# Nanobody substitutions against a DUF3617 family protein

The target is a DUF3617 family protein from a Verrucomicrobiota bacterium.

Target sequence: MNLNPGYIWKRGWAVLVLCMLALGSASARAGDFKFEAQLVWATDDEKSPDNKHKPVDEETRKVFENLPLKWKHFFEVKRETSTVSKGGSKKMAMSERCSIEIRHIEGQKFEVTLFGSKDKVCSKQTQTLEKGKSLVVGGNAPNKTAWLVVLKRIE

Starting nanobody, numbered sequentially: QVQLVESGGGLVQAGGSLRLSCAASGRTFGISMTAWFRQAPGKEREFVAAVHSSGSTDYADSVKGRFTISRDNAKNTVFLQMNSLKPEDTAVYYCAAIFYRQTPNFITIEIYWGQGTQVTVSS

Here is the predicted structure of the unmutated complex.
Amino acid sequence: MNLNPGYIWKRGWAVLVLCMLALGSASARAGDFKFEAQLVWATDDEKSPDNKHKPVDEETRKVFENLPLKWKHFFEVKRETSTVSKGGSKKMAMSERCSIEIRHIEGQKFEVTLFGSKDKVCSKQTQTLEKGKSLVVGGNAPNKTAWLVVLKRIE
Amino acid sequence: QVQLVESGGGLVQAGGSLRLSCAASGRTFGISMTAWFRQAPGKEREFVAAVHSSGSTDYADSVKGRFTISRDNAKNTVFLQMNSLKPEDTAVYYCAAIFYRQTPNFITIEIYWGQGTQVTVSS
């Protein structure tokens, strides 16, 4: 595209290149990875302590109900989407006491770190996270409850 | 890791039968549960059936008595036998493999999805 000075803007090809670059900028971010994280509150109580929390969707509920988990009810507290650059990392603050960090290692391998209160590392593990894979990590909380982070690779 | 390939979908008339297969390859040891979900156009993905590593099963109410989930461990394949099919069974059917691990301090659940297979039930 780097042409002589008198030429650069007047042809349809230049317009197409700019359109392709704008579209390519939106769609050609090769190596970028997109994740959705849901913070889930697990409890035996039928009601969340906050009316703004809603039950998890049926997919998540049925997976949890069919596993030997300690809790009977699960509420979505927060949902966030973020992008991790190739070779980069992203830390998502899910609450004041829960953060999840995703660091790209190579290929489809990521290091996933779960932080608790005061940035205490609660879990750190390397996972192969293919597009569409979900990973749930979590730990116990006071009063026989738990927080779980449902992490899904979207792209 | 784990790859899941669904097969056996297709077009069938109401009252007919289809048998779906979910073949697992790669890391197949330690799967805690294999499940079928389905998604009709414009609807949320919904649970159909599950088979646990113990062999116990669970079904959505809408399919009980018509659908049977089974597992062939030698082939790492889970089947969904669908009988007495109705137009409302029309959907993309997805297989999921779930790994569950709990330590005293942590819970980890890995969920792998297949690409889906279309089932269309005509009236």

All structures and effects here are computed predictions rather than measurements.

## Y100L + E110Q

In the binder's CDR3, Tyr100 rests on the target's Leu67, Pro68 and Leu69 loop, and Glu110 forms a salt bridge with target Lys133. The variant scores below the starting design, which remains the running best. Leu100 keeps the loop contacts, but neutral Gln110 loses the salt bridge, the likelier cost.

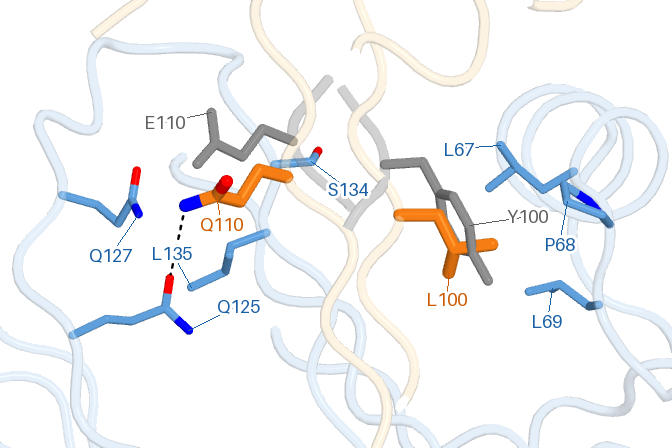
Y100L + E110Q near target Leu67 to Leu69, Gln127 and Ser134, with old side chains gray, new ones orange and target residues blue. Each close-up shows one of several predicted models, with close polar atoms joined by dashes; the text follows the consensus of the predictions, so the two can differ.

## Y100L + Y112E

Binder Tyr100 lies against the same loop, while Tyr112 hydrogen-bonds to target Lys133. This pair is computed to be favorable and becomes the running best. Leu100 covers the same hydrophobic residues with a smaller side chain, and Glu112 adds a salt bridge to Lys133, though it sits near target Glu130. Either could be responsible.

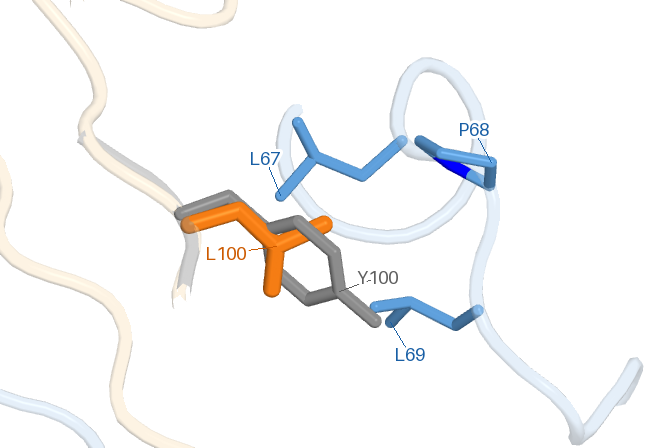
Y100L beside target Leu67, Pro68 and Leu69.

## E110L + I111V

Binder Glu110 contacts target Gln127 and pairs with Lys133; Ile111 touches target Val63 and Ser134. The variant scores far below the running best. Leu110 reaches target Leu135 but cannot form the salt bridge. Val111 keeps the backbone hydrogen bond to Ser134 yet loses its packing, so both substitutions plausibly hurt.

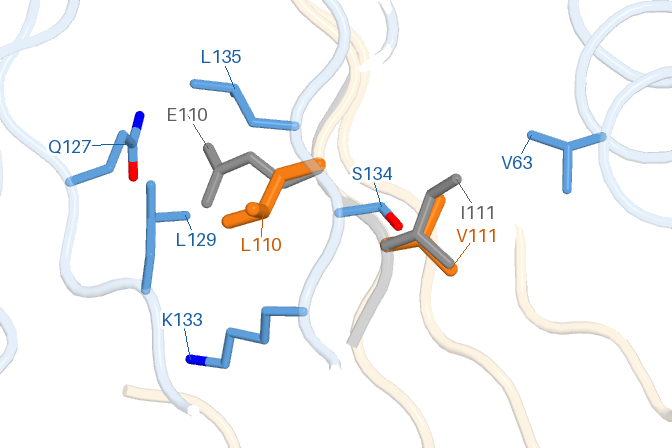
E110L + I111V near target Val63, Lys133, Ser134 and Leu135.

## I109L + I111P

Binder Ile109 nestles among target Phe64, Leu67, Leu69 and Val136. It and Ile111 make backbone hydrogen bonds to the target strand at Val136 and Ser134, respectively. The change is computed to be strongly unfavorable, and the complex cannot be placed reliably. Proline lacks an amide hydrogen and may break the strand pairing, though Leu109 could also fit poorly.

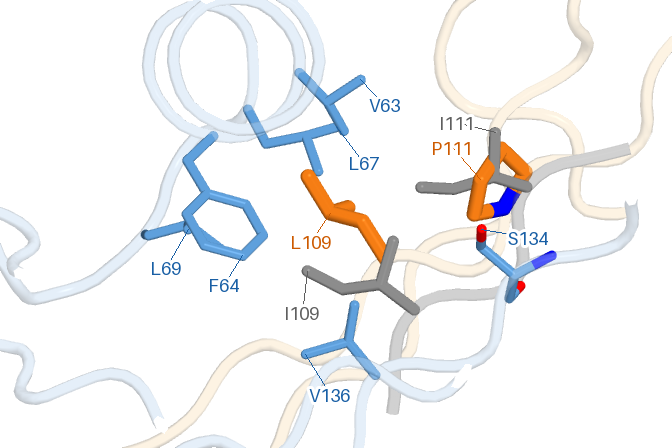
I109L + I111P laid onto the earlier pose, near target Phe64, Ser134 and Val136.

## I98W + P104Y

In CDR3, Ile98 touches target Val63 and Leu67, and the Pro104 backbone hydrogen-bonds to target Asn140. The result falls far below the running best, with no dependable binding geometry. Tryptophan may be too large for its site, or removing proline may loosen the loop.

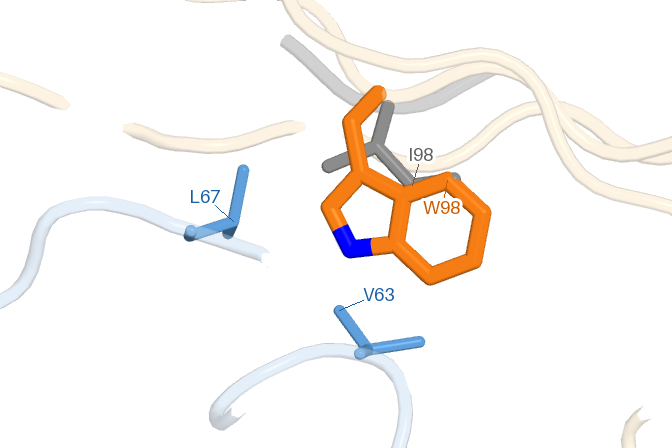
I98W laid onto the earlier pose, beside target Val63 and Leu67.

## T108R + I109F

Binder Thr108 hydrogen-bonds to target Gln125, and Ile109 fills the hydrophobic patch around target Phe64. This variant also scores far lower, and its placement is uncertain. Both replacements are bulkier and remove β-branched residues, which suit strands, so crowding or poorer pairing may be the cause.

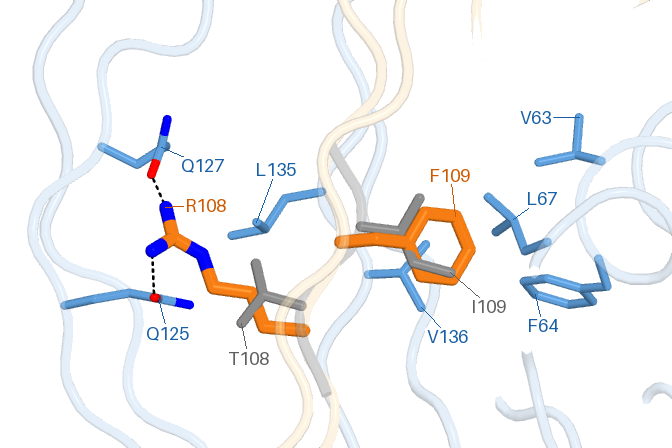
T108R + I109F near target Phe64, Leu67, Gln125 and Val136.

## D58N + E112Y

Asp58 in CDR2 hydrogen-bonds to target Asn66, while binder Glu112 pairs with target Lys133. The variant scores about level with the running best and is not kept. Asn58 and Tyr112 each hydrogen-bond to the same partner. The salt bridge at 112 thus seems dispensable, hinting that Leu100 supplied the earlier gain.

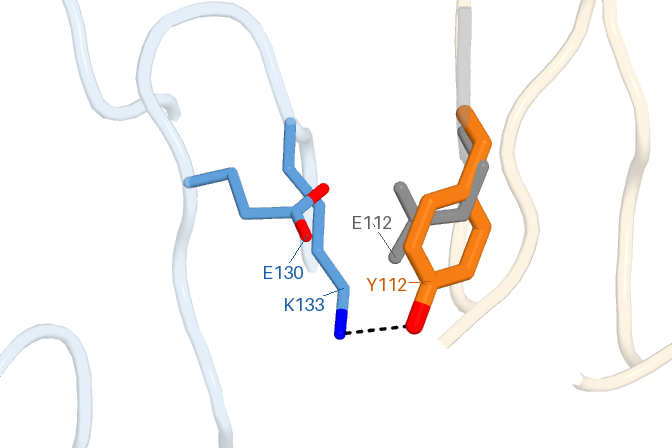
E112Y beside target Glu130 and Lys133.

## I107Y + I111Y

Binder Ile107 and Ile111 pair by backbone with target Gly138 and Ser134, and Ile111 also touches target Val63. The substitutions are computed to be strongly unfavorable. Tyr107 adds contacts with target Trp71, Gly139 and Asn140, but Tyr111 loses the backbone bond to Ser134. The added bulk may pry the paired strands apart.

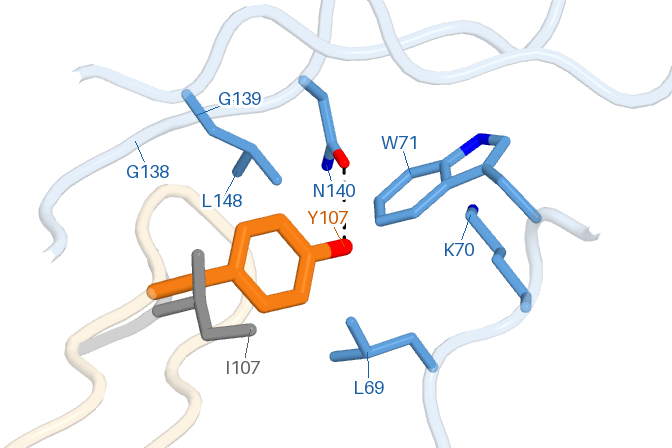
I107Y near target Trp71, Gly138, Gly139 and Asn140.

## H52S + L100V

His52 in CDR2 only grazes target Asn66, whereas binder Leu100 spans target Leu67 to Leu69. The variant scores below the running best. Ser52 makes no consistent contact, and Val100 reaches only Leu67, suggesting that valine is too short to cover the loop.

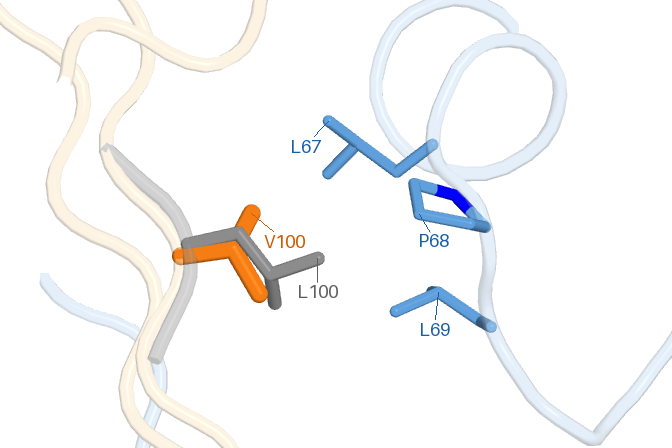
L100V beside target Leu67, Pro68 and Leu69.

## M33L + F106L

Met33 in CDR1 lies against target Asn66 and Leu67, and Phe106 in CDR3 skims target Gly138 and Gly139. The pair scores above the running best and replaces it. Leu33 preserves its contacts, Leu106 settles against target Ser123, and binder Asp58 gains a salt bridge to target Lys62. The leucines may seat the binder better, but their contributions cannot be separated.

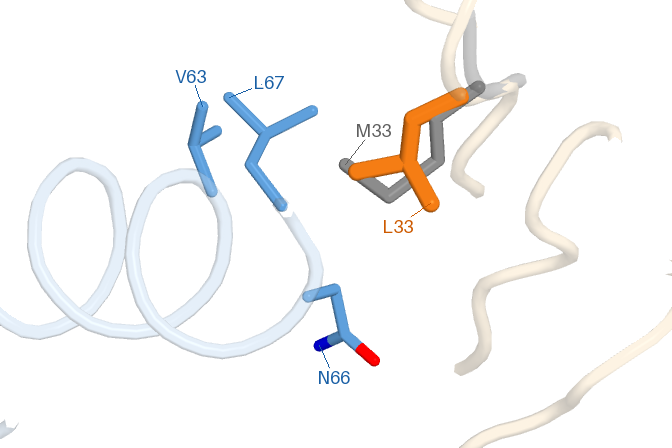
M33L near target Val63, Asn66 and Leu67.

## L100V + N105D

Binder Leu100 covers the target's Leu67 loop, and Asn105 brushes target Gly138 to Asn140. The combination is computed to be unfavorable. Asp105 stays peripheral, while Val100 again gives up Pro68 and Leu69, making shortened reach the probable cause.

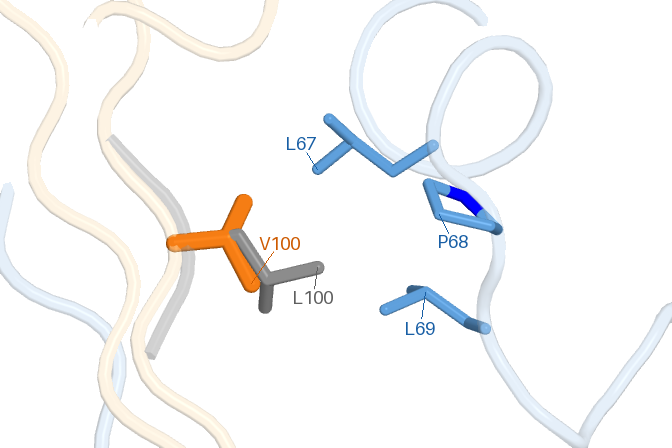
L100V with target Leu67, Pro68 and Leu69.

## L100P + L106I

Binder Leu100 contacts target Leu67 to Leu69, and Leu106 meets target Ser123. This variant scores lower than the running best. Ile106 keeps Ser123 and adds target Cys122, but Pro100, like valine, touches only Leu67. Lost loop coverage is again the likely explanation.

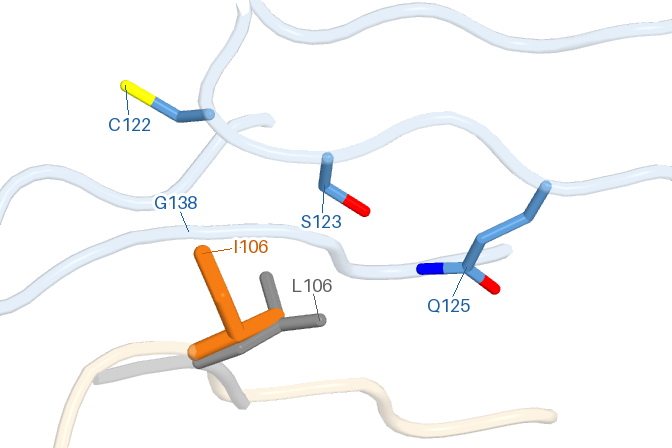
L106I near target Cys122, Ser123, Gln125 and Gly138.

## D58N + N105D

Binder Asp58 engages target Lys62 and Asn66 but sits near the like-charged Glu65; binder Asn105 has only glancing contacts. The computed effect is roughly neutral, so the running best stands. Asn58 keeps the Asn66 hydrogen bond and sheds both attraction and repulsion, which may cancel. Asp105 appears tolerated, further implicating Val100 in their earlier pairing.

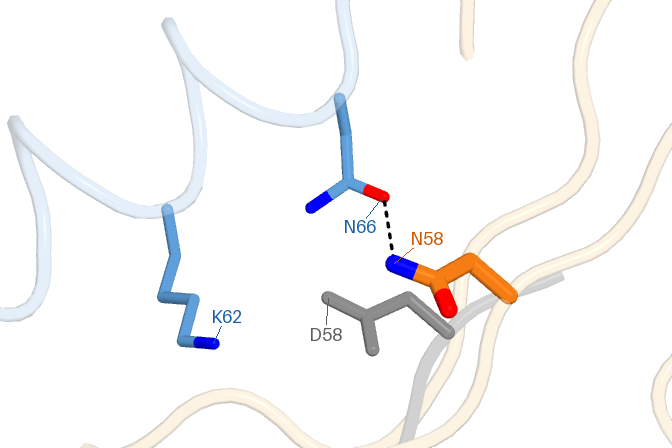
D58N beside target Lys62 and Asn66.

## L33M + I98Y

Binder Leu33 touches target Asn66 and Leu67, while Ile98 bridges target Val63 and Leu67. The variant scores far below the running best. The binder shifts: Tyr98 and Leu100 lose Leu67, and framework Phe47 loses target Glu58. Met33 was accommodated in earlier designs, so the bulky tyrosine is the stronger suspect.

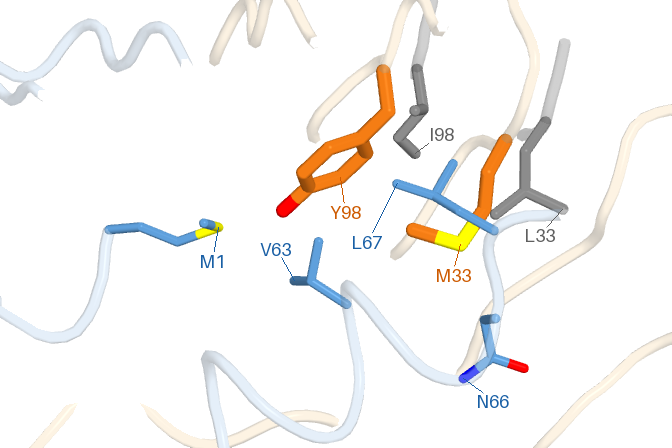
L33M + I98Y near target Val63, Asn66 and Leu67.

## D58N + T108I

Binder Asp58 interacts with target Lys62 and Asn66, and Thr108 hydrogen-bonds to target Gln125. The score is essentially unchanged, and neither substitution is kept. Asn58 still bonds to Asn66. Ile108, also β-branched, lies against target Gln125 and Val137, perhaps replacing the lost hydrogen bond with packing.

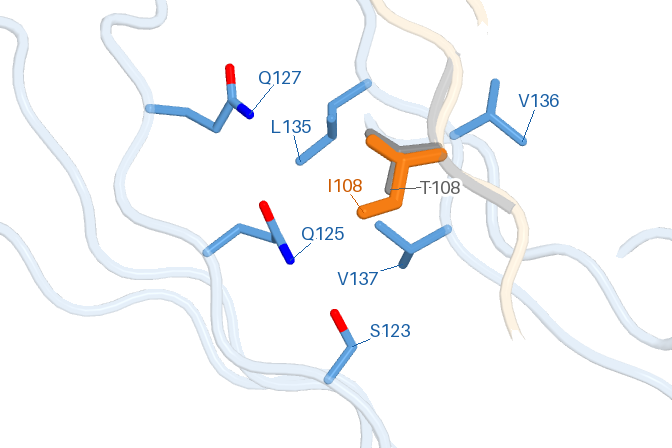
T108I near target Gln125 and Val137.

## L33Q + I107S

Binder Leu33 sits against target Asn66 and Leu67, and Ile107 pairs by backbone with target Gly138. The change is computed to be strongly unfavorable and yields no trustworthy arrangement. Both replacements are polar: glutamine may suit Leu67 poorly, and serine may support the strand less well than isoleucine.

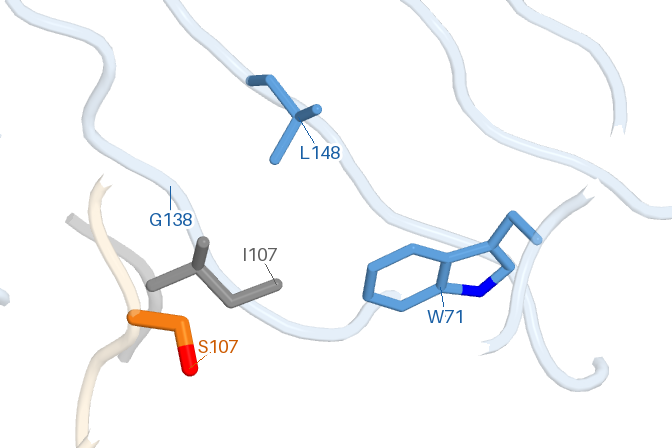
I107S laid onto the earlier pose, near target Trp71, Gly138 and Leu148.

## L33Y + N105L

Binder Leu33 contacts target Asn66 and Leu67, while Asn105 skirts target Gly138 to Asn140. The variant scores below the running best. Leu105 remains peripheral. Tyr33 adds hydrogen bonds to the backbone of target Lys62 and Val63, while binder Asp58 loses its Lys62 salt bridge. These contacts do not clearly explain the decline.

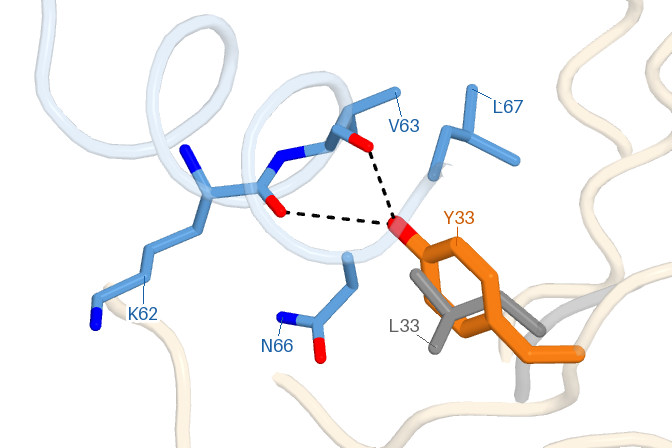
L33Y near target Lys62, Val63, Asn66 and Leu67.

## The final design

The overall best carries M33L + Y100L + F106L + Y112E. It scores far above the start, with a confidently predicted interface.

Final sequence: QVQLVESGGGLVQAGGSLRLSCAASGRTFGISLTAWFRQAPGKEREFVAAVHSSGSTDYADSVKGRFTISRDNAKNTVFLQMNSLKPEDTAVYYCAAIFLRQTPNLITIEIEWGQGTQVTVSS

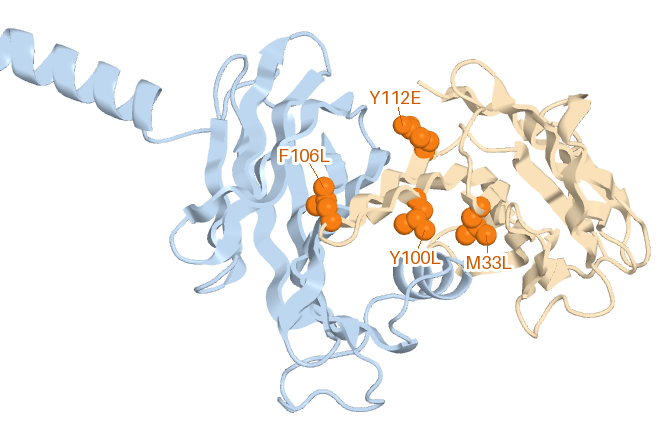
The final complex, with the target pale blue, the binder pale orange and side chains differing from the start as orange spheres.

## What the target wants

The predictions favor a CDR3 strand whose residues 107, 109 and 111 pair by backbone with target Gly138, Val136 and Ser134. Isoleucine is favored at these positions and at 98, with Ile98, Ile109 and Ile111 covering the hydrophobic surface of target Val63, Phe64 and Leu67. Every variant altering one of these isoleucines scores far lower, although each includes a second substitution.

Around this core, the predictions favor leucine at binder position 100 to span target Leu67 to Leu69, glutamate at 110 facing target Lys133, and leucines at 33 and 106. The binder appears more permissive elsewhere, accepting Asp or Asn at 58 and 105, Thr or Ile at 108, and Glu or Tyr at 112.

They argue against aromatic bulk at the core isoleucines, proline within the paired strand, short side chains at 100 and loss of the charge at 110.